# Fitting an antibody to a MIP18 family-like domain

The antibody Fv in this tutorial covers a patch of loops and adjoining helices on a MIP18 family-like domain-containing protein. Prolines, aromatic rings and aliphatic side chains make much of this surface hydrophobic, and the heavy chain lies across them. Next to it, the light chain meets a more polar edge.

Target sequence: MIEELSEENVRKILSVVKHPAIDRSLLDLGILKKITVEESRVIITLALPFSGIPKQIEDYLAHSVREPIKNLGYEVEVKTTVMNQEELQKFLAMEKEAWGI

Starting antibody: VH: QVQLVQSGAEVKKPGSSVKVSCKASGGGISAYFIHWVRQAPGQGLEYLGYIVQVIGLDNYNEKFKGRVTITADKSTSTAYMELSSLRSEDTAVYYCAREGFWGPHFGEEYWGQGTMVTVSS VL: DVVMTQSPLSLPVTLGQPASISCRSSQSLVNKYGDNLLYWFQQRPGQSPRRLIYKASIRASGVPDRFSGSGSGTDFTLKISRVEAEDVGVYYCMQSRQEPNTFGQGTKLEIK

Co-folded model of the target and the binder:
Amino acid sequence: MIEELSEENVRKILSVVKHPAIDRSLLDLGILKKITVEESRVIITLALPFSGIPKQIEDYLAHSVREPIKNLGYEVEVKTTVMNQEELQKFLAMEKEAWGI
Amino acid sequence: QVQLVQSGAEVKKPGSSVKVSCKASGGGISAYFIHWVRQAPGQGLEYLGYIVQVIGLDNYNEKFKGRVTITADKSTSTAYMELSSLRSEDTAVYYCAREGFWGPHFGEEYWGQGTMVTVSS
Amino acid sequence: DVVMTQSPLSLPVTLGQPASISCRSSQSLVNKYGDNLLYWFQQRPGQSPRRLIYKASIRASGVPDRFSGSGSGTDFTLKISRVEAEDVGVYYCMQSRQEPNTFGQGTKLEIK
């Protein structure tokens, strides 16, 4: 019997996924924007700080949120959008504060 | 202020290898794109490849057919480009450049001073 | 590989006059967000290259506003509204839409 997955459970699982260079989770950064749980699959929406970032970076971030949920046996769709101005300003403040490399 | 300081000029024989270093004097290298570009005398720019160490990503221009290896050492803030099986047409100035994790945004771009590699018999 | 073709390859200009450099790609440089993934670089004599423009039209930090980029898809233009002595050098376009990144041949700008 497969345990039912909720948005809150997915959010909790993904809350530990951190940016590779910023000492903050993708959730805190606002990159992990939206989680929708449907009967058989999970839809994750990432908000990127800019359009036209390198595809390799976009793919890396998508992979980082897909794999933990996929490993639980769910189908995962990752969608991307671009941050609005308010989200971007919050992100930039955190990046400046928590850049750890 | 960030500077990329490259190793000194080299004179090499055909068939040998060269390894050029690129040291960041500030800001590190592991979470950035470190690009390598070359320029033969009197010629245009030619792209070699890049590394983004923190995510284990590298890519090479297939023109070089596995002769190029790009690596990085986080502990010394130094990136390396090694070109093997040298030919006379590999004579060029080799540049490293650092670009931000998100690509060109916010204008954080730094270039090394260039390293002349001369391949002659 | 995406082929980038610049014209002219040599561009003599009178001080204070405008200059225009064309760059054409063999494939569209538009990504799924509608961005044109094209750079313009300047290389002054004896110096390393310097980024002028990214995403076809956005000036890099510290680049004077007399430089502007335009175009979309496969046809792109770099303009200098009033050429100054320090603008002498070679200008390159570069695409980052498909790996590997590829440069145009360069356009040598000279003061006549």

All structures and changes in binding described here are computed, and none has been measured. Antibody residues carry H: or L: for the heavy or light chain, while target residues have no prefix. Numbering is sequential along each chain and follows no antibody scheme. Each step mutates the parent, meaning the best design so far, and is compared with it.

## Step 1. L:Y33N and L:D35Q

Both mutations lie in CDR-L1. L:Tyr33 rests against Ser51 and Val82 and hydrogen-bonds to Glu58 and Thr80. L:Asp35 sits against Ser51 and Gly52, bonding to the serine and the glycine backbone.

The pair comes out behind in the prediction and is dropped. L:Asn33 finds no lasting contact, and L:Gln35 only grazes the loop. Lost hydrogen bonds are a likely cost, though neither mutation can be blamed separately.

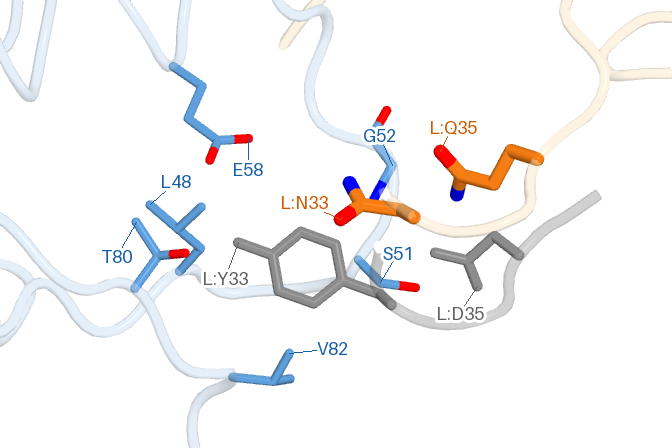
L:Y33N and L:D35Q near Ser51, Gly52, Glu58 and Thr80, with old side chains gray, new ones orange and target residues blue. Each close-up shows one of several predicted models, with close polar atoms joined by dashes; the discussion ignores those that don't recur across predictions.

## Step 2. H:F33W

In CDR-H1, H:Phe33 lies against Pro54 and Ile57. Tryptophan offers a larger aromatic face.

The mutation is predicted to be advantageous, and this design becomes the parent. H:Trp33 keeps both contacts and also reaches Gln56, while H:Tyr50 lets go of that glutamine. The broader ring probably covers enough extra surface to repay the loss.

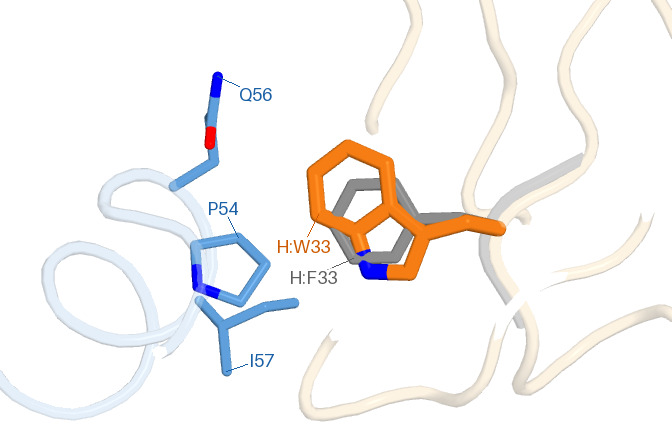
H:F33W beside Pro54, Gln56 and Ile57.

## Step 3. H:W33L and L:Y33S

Two aromatic residues become smaller. H:Trp33 spans Pro54, Gln56 and Ile57, and in this parent L:Tyr33 touches Ser51 and hydrogen-bonds to Thr80.

The prediction puts the variant far behind, so the parent stays. No reliable bound arrangement emerges, leaving no new contacts to inspect. Either ring, or both, might be needed to seat the antibody.

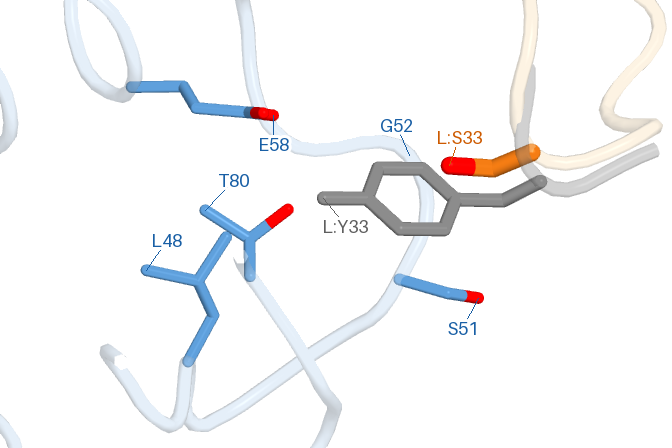
L:Y33S near Ser51, Glu58 and Thr80, with the variant overlaid on the parent's pose.

## Step 4. H:F101I

H:Phe101, in CDR-H3, nestles among His19, Pro20 and Ile57. Isoleucine is also hydrophobic, but smaller and branched.

This exchange is predicted to be very damaging and is discarded. H:Ile101 keeps Ile57 and meets Ala21, but loses His19 and Pro20. Hydrophobicity alone seems insufficient where a flat ring can lie against histidine and proline.

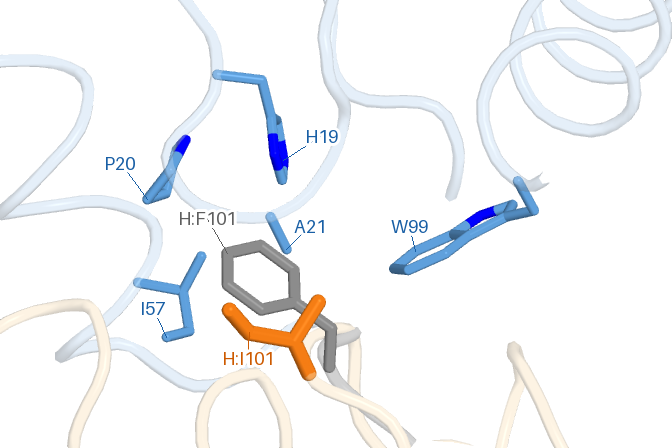
H:F101I among His19, Pro20, Ala21 and Ile57.

## Step 5. H:W33Q and L:K32Y

Glutamine replaces the tryptophan over Pro54, Gln56 and Ile57. In CDR-L1, tyrosine replaces L:Lys32, which forms a salt bridge with Glu58.

Together they come out behind in the prediction and are not kept. H:Gln33 retains Pro54 and Ile57 but misses Gln56, while L:Tyr32 merely brushes Thr80. The missing charge pair and the reduced packing could both contribute.

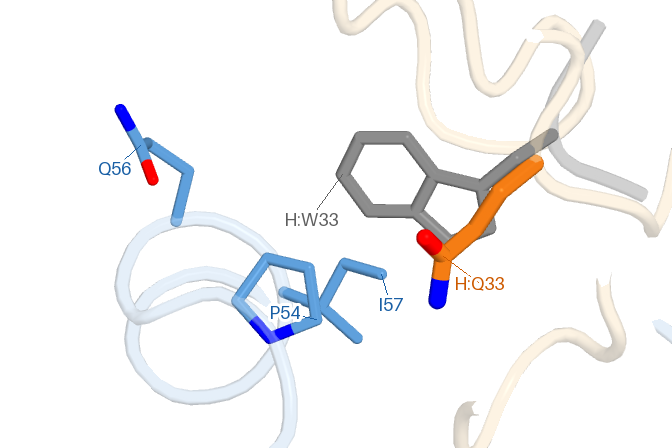
H:W33Q beside Pro54, Gln56 and Ile57.

## Step 6. L:Y33S

Serine again replaces L:Tyr33, which touches Ser51 and bonds to Thr80, this time as the only mutation.

The variant comes out ahead in the prediction and becomes the parent. L:Ser33 makes no persistent contact with the target, so the contacts do not explain the gain. The result does suggest that the setback in step 3 stems from H:W33L, alone or in combination. A useful mutation can hide inside an unfavorable pair.

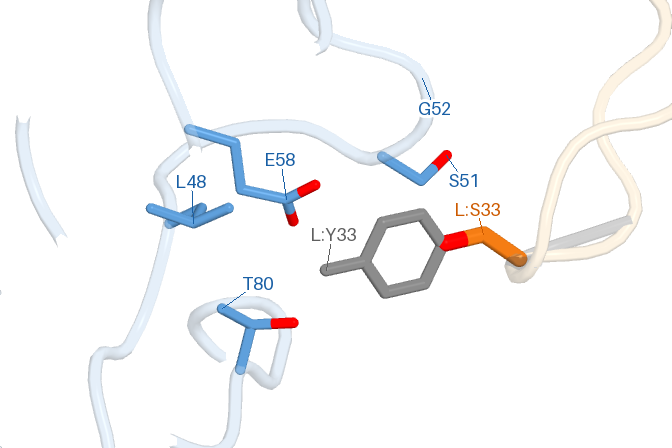
L:Y33S near Ser51, Gly52 and Thr80.

## Step 7. H:W33F and H:F106E

H:Trp33, lying over Pro54, Gln56 and Ile57, reverts to phenylalanine. In CDR-H3, glutamate replaces H:Phe106, which leans on Phe50 and Leu92.

The predicted damage is large, and the parent stands. H:Phe33 lacks the Ile57 contact, H:Glu106 hardly reaches Phe50, and H:Phe101 slips away from His19 and Pro20. A carboxylate probably suits this hydrophobic patch poorly, but the pair also undoes the mutation from step 2.

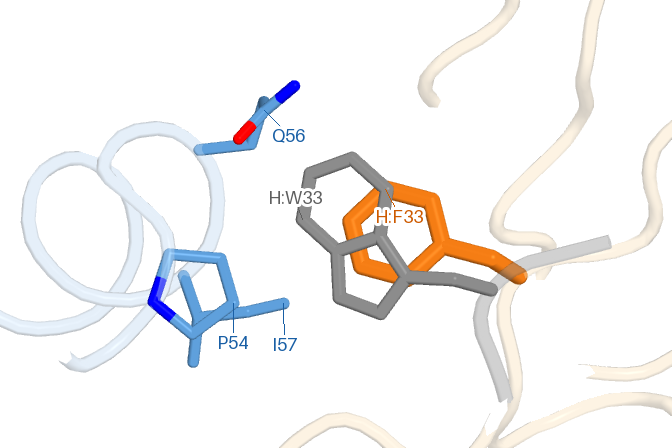
H:W33F beside Pro54, Gln56 and Ile57.

## Step 8. H:F101Y

This mutation adds a hydroxyl to the ring that contacts His19, Pro20 and Ile57.

Tyrosine comes out far behind in the prediction and is rejected. It keeps all those partners and adds Trp99, so the contacts give no clear explanation. One possibility is that the hydroxyl gives up water without finding a hydrogen bond in return.

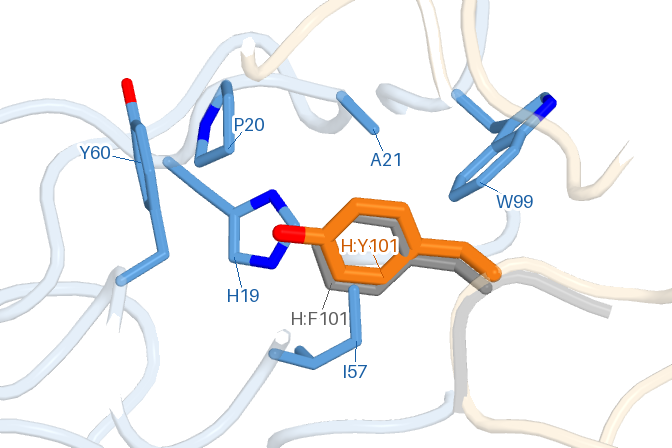
H:F101Y among His19, Pro20, Ile57 and Trp99.

## Step 9. H:I55F and H:H105L

H:Ile55, in CDR-H2, fits against Pro20 and Tyr60. H:His105, in CDR-H3, touches Phe50 and hydrogen-bonds to the Ser51 backbone.

Changing both is predicted to be severely damaging, and neither change is kept. The complex cannot be modelled with confidence. Leucine's side chain cannot make histidine's hydrogen bond, and phenylalanine may crowd its site, but their roles in the outcome remain conjecture.

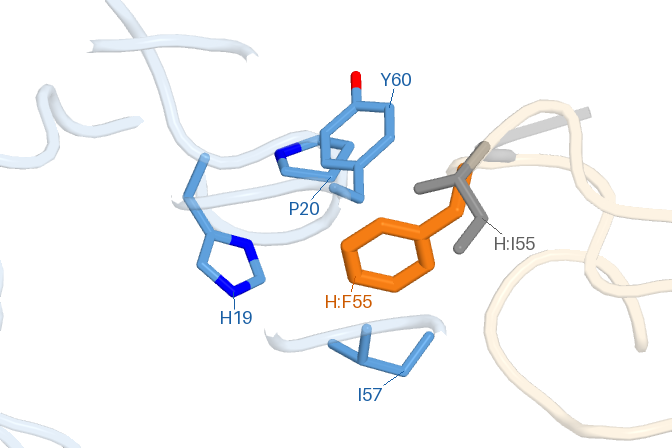
H:I55F near Pro20 and Tyr60.

## Step 10. H:V54T and H:F106K

Threonine replaces H:Val54, a CDR-H2 residue resting on Pro20. Lysine replaces the H:Phe106 ring beside Phe50 and Leu92.

The variant falls far behind in the prediction, leaving the parent in place. H:Thr54 still meets Pro20, and H:Lys106 reaches Phe50 but not Leu92. As in step 7, H:Phe101 loses His19 and Pro20, and H:His105 loses Phe50. This recurrence hints that H:Phe106 helps position the whole loop.

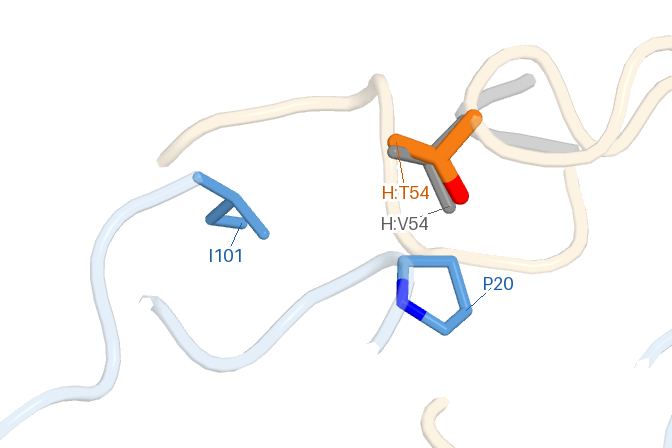
H:V54T with Pro20 and Ile101.

## Step 11. H:I55H and L:D35T

Histidine replaces the isoleucine against Pro20 and Tyr60. Threonine replaces the aspartate that bonds to Ser51 and the Gly52 backbone.

This pair is predicted to be highly damaging and is set aside. It yields no trustworthy pose. Plausibly it weakens both a hydrophobic contact and a polar anchor, although their shares cannot be separated.

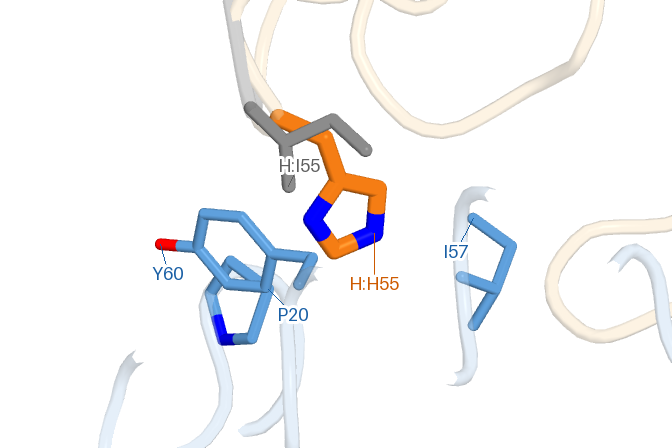
H:I55H near Pro20, Ile57 and Tyr60, with the variant overlaid on the parent's pose.

## Step 12. H:F101T and L:E99Q

H:Phe101 contacts His19, Pro20 and Ile57, while L:Glu99 in CDR-L3 hydrogen-bonds to Gln56. The mutations remove a ring and a charge.

In the prediction they come out far behind, and the parent is retained. Both new side chains only skim the target, and neighboring H:Trp102 loses its Phe50 contact and its bond to Glu95. Steps 4 and 8 make the loss of phenylalanine a likely cause, without clearing L:E99Q.

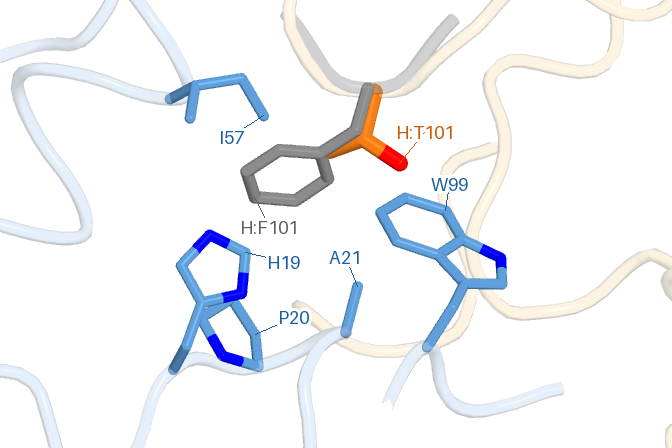
H:F101T among His19, Pro20, Ile57 and Trp99.

## Step 13. H:Y32E

H:Tyr32, in CDR-H1, lays its ring against Trp99. Glutamate puts a flexible, charged chain there.

The mutation is predicted to be damaging and is not carried forward. H:Glu32 has no stable partner on the target, which suggests that the contact between aromatic rings is worth keeping.

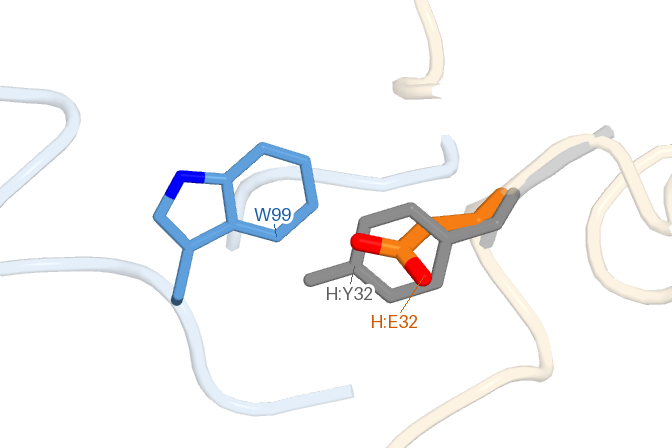
H:Y32E beside Trp99.

## Step 14. H:V54T

The valine on Pro20 now changes alone. Threonine has nearly the same shape, with a hydroxyl in place of a methyl group.

It comes out behind in the prediction, so valine stays. H:Thr54 keeps the contact and even adds a hydrogen bond to the Pro20 backbone, which may not repay the cost of stripping water from the hydroxyl. The larger setback in step 10 suggests that H:F106K does additional harm there.

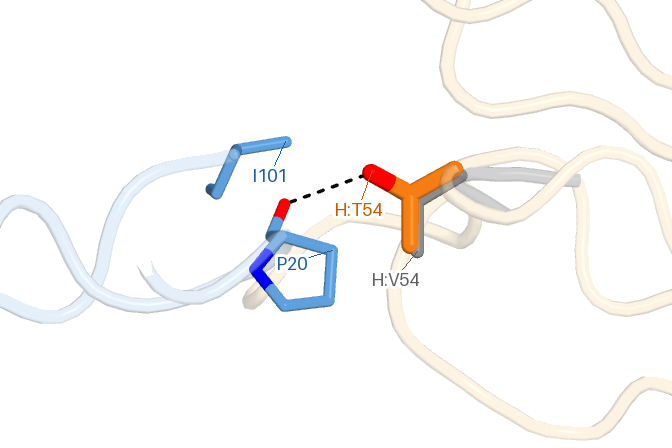
H:V54T with Pro20 and Ile101.

## Step 15. L:K55R

L:Lys55, in CDR-L2, hydrogen-bonds to both the side chain and the backbone of Ser51. Arginine preserves its positive charge.

The swap is predicted to be tolerated, with no clear change, and the parent keeps lysine. L:Arg55 holds the backbone bond and rests against the serine in place of the side-chain bond, apparently an even trade.

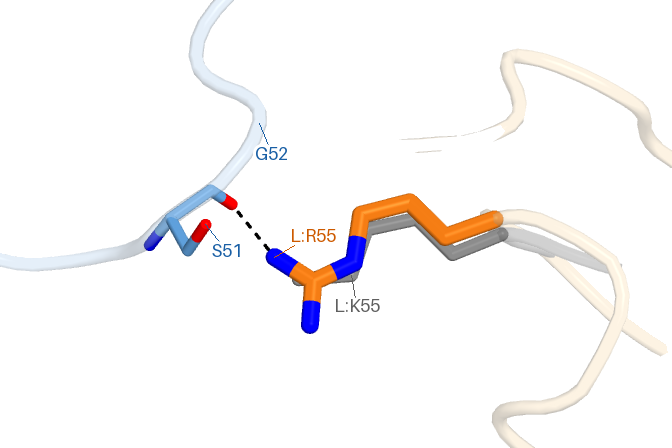
L:K55R beside Ser51 and Gly52.

## Step 16. L:N31D and L:S33D

Two aspartates enter CDR-L1. L:Asn31 only brushes Gly52, and L:Ser33 has no lasting target contact.

The pair comes out ahead in the prediction and becomes the parent. L:Asp31 remains marginal, while L:Asp33 settles against Ser51 and hydrogen-bonds to the Gly52 backbone. Elsewhere, L:Lys32 gains a bond to Thr80 and H:Phe106 reaches Glu95. A short carboxylate is well suited to accepting a backbone hydrogen bond, which may explain the gain, but neither mutation is tested alone.

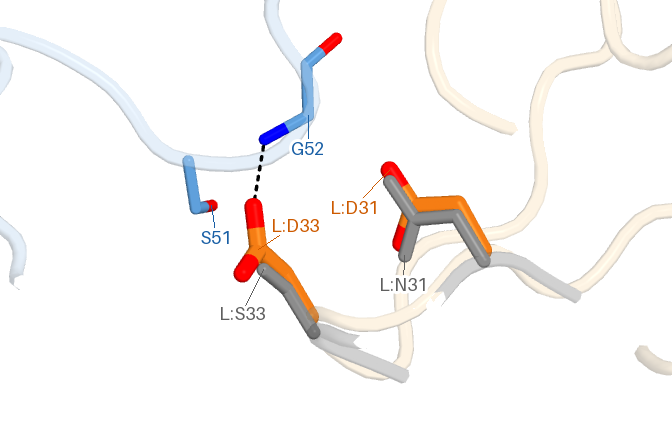
L:N31D and L:S33D beside Ser51 and Gly52.

## Step 17. H:L57K

H:Leu57, in CDR-H2, lies alongside Gln56. Lysine brings a longer chain with a charged tip.

The prediction leaves the two designs about level, and leucine stays. H:Lys57 still meets Gln56, although H:Phe106 loses its Glu95 contact. Lysine's hydrocarbon stem probably stands in for leucine while its charge remains in water.

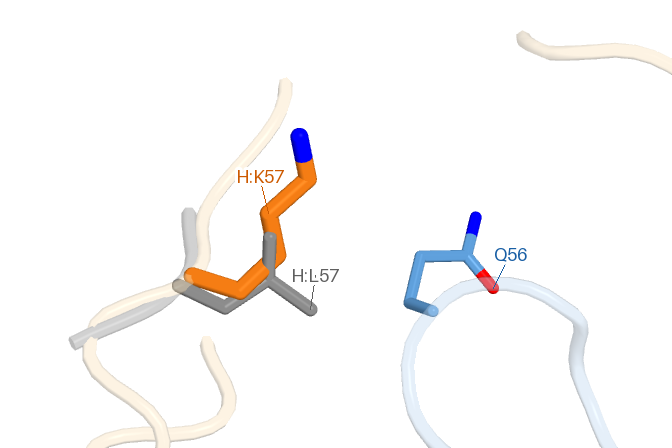
H:L57K beside Gln56.

## The resulting design

The best design overall is the one from step 16: VH: QVQLVQSGAEVKKPGSSVKVSCKASGGGISAYWIHWVRQAPGQGLEYLGYIVQVIGLDNYNEKFKGRVTITADKSTSTAYMELSSLRSEDTAVYYCAREGFWGPHFGEEYWGQGTMVTVSS VL: DVVMTQSPLSLPVTLGQPASISCRSSQSLVDKDGDNLLYWFQQRPGQSPRRLIYKASIRASGVPDRFSGSGSGTDFTLKISRVEAEDVGVYYCMQSRQEPNTFGQGTKLEIK

It carries H:F33W, L:N31D and L:Y33D, the last reached by way of serine. It comes out far ahead of the starting antibody in the prediction, and its interface is modelled with confidence.

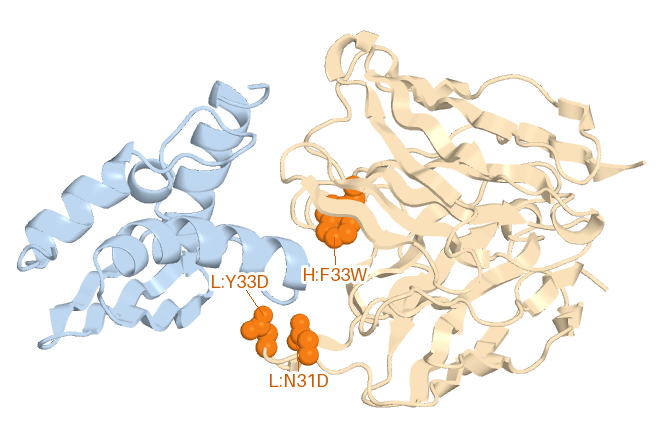
The whole final complex, with the target pale blue, the antibody pale orange and side chains that differ from the start as orange spheres.

## What this target wants from a binder

The predictions favor an aromatic core on the heavy chain. H:Trp102 sits among residues including Ile31, Phe50, Ile53, Leu61 and Phe91 and bonds to Glu95. It is never mutated, so its importance is inferred from the model. H:Phe101 is strongly preferred to isoleucine or tyrosine against His19 and Pro20. Tryptophan is favored at H:33 over Pro54, Gln56 and Ile57, tyrosine at H:32 beside Trp99, and probably phenylalanine at H:106 beside Phe50 and Leu92. Near Pro20, valine is preferred to threonine at H:54, while support for H:Ile55 comes only from paired mutations.

Along the polar edge, the predictions favor hydrogen-bonding partners for Ser51 and Gly52. The best design supplies aspartates at L:33 and L:35, accompanied by L:Asp31, along with H:His105 and L:Lys55, for which arginine also serves. It keeps L:Lys32 paired with Glu58 and L:Glu99 with Gln56, though most of these polar positions are tested only in pairs. H:57 accepts either leucine or lysine.

The predictions disfavor shrinking the heavy chain's contacting rings, replacing them with charges, or adding hydroxyls at H:54 and H:101, even when the model shows an extra contact as a result.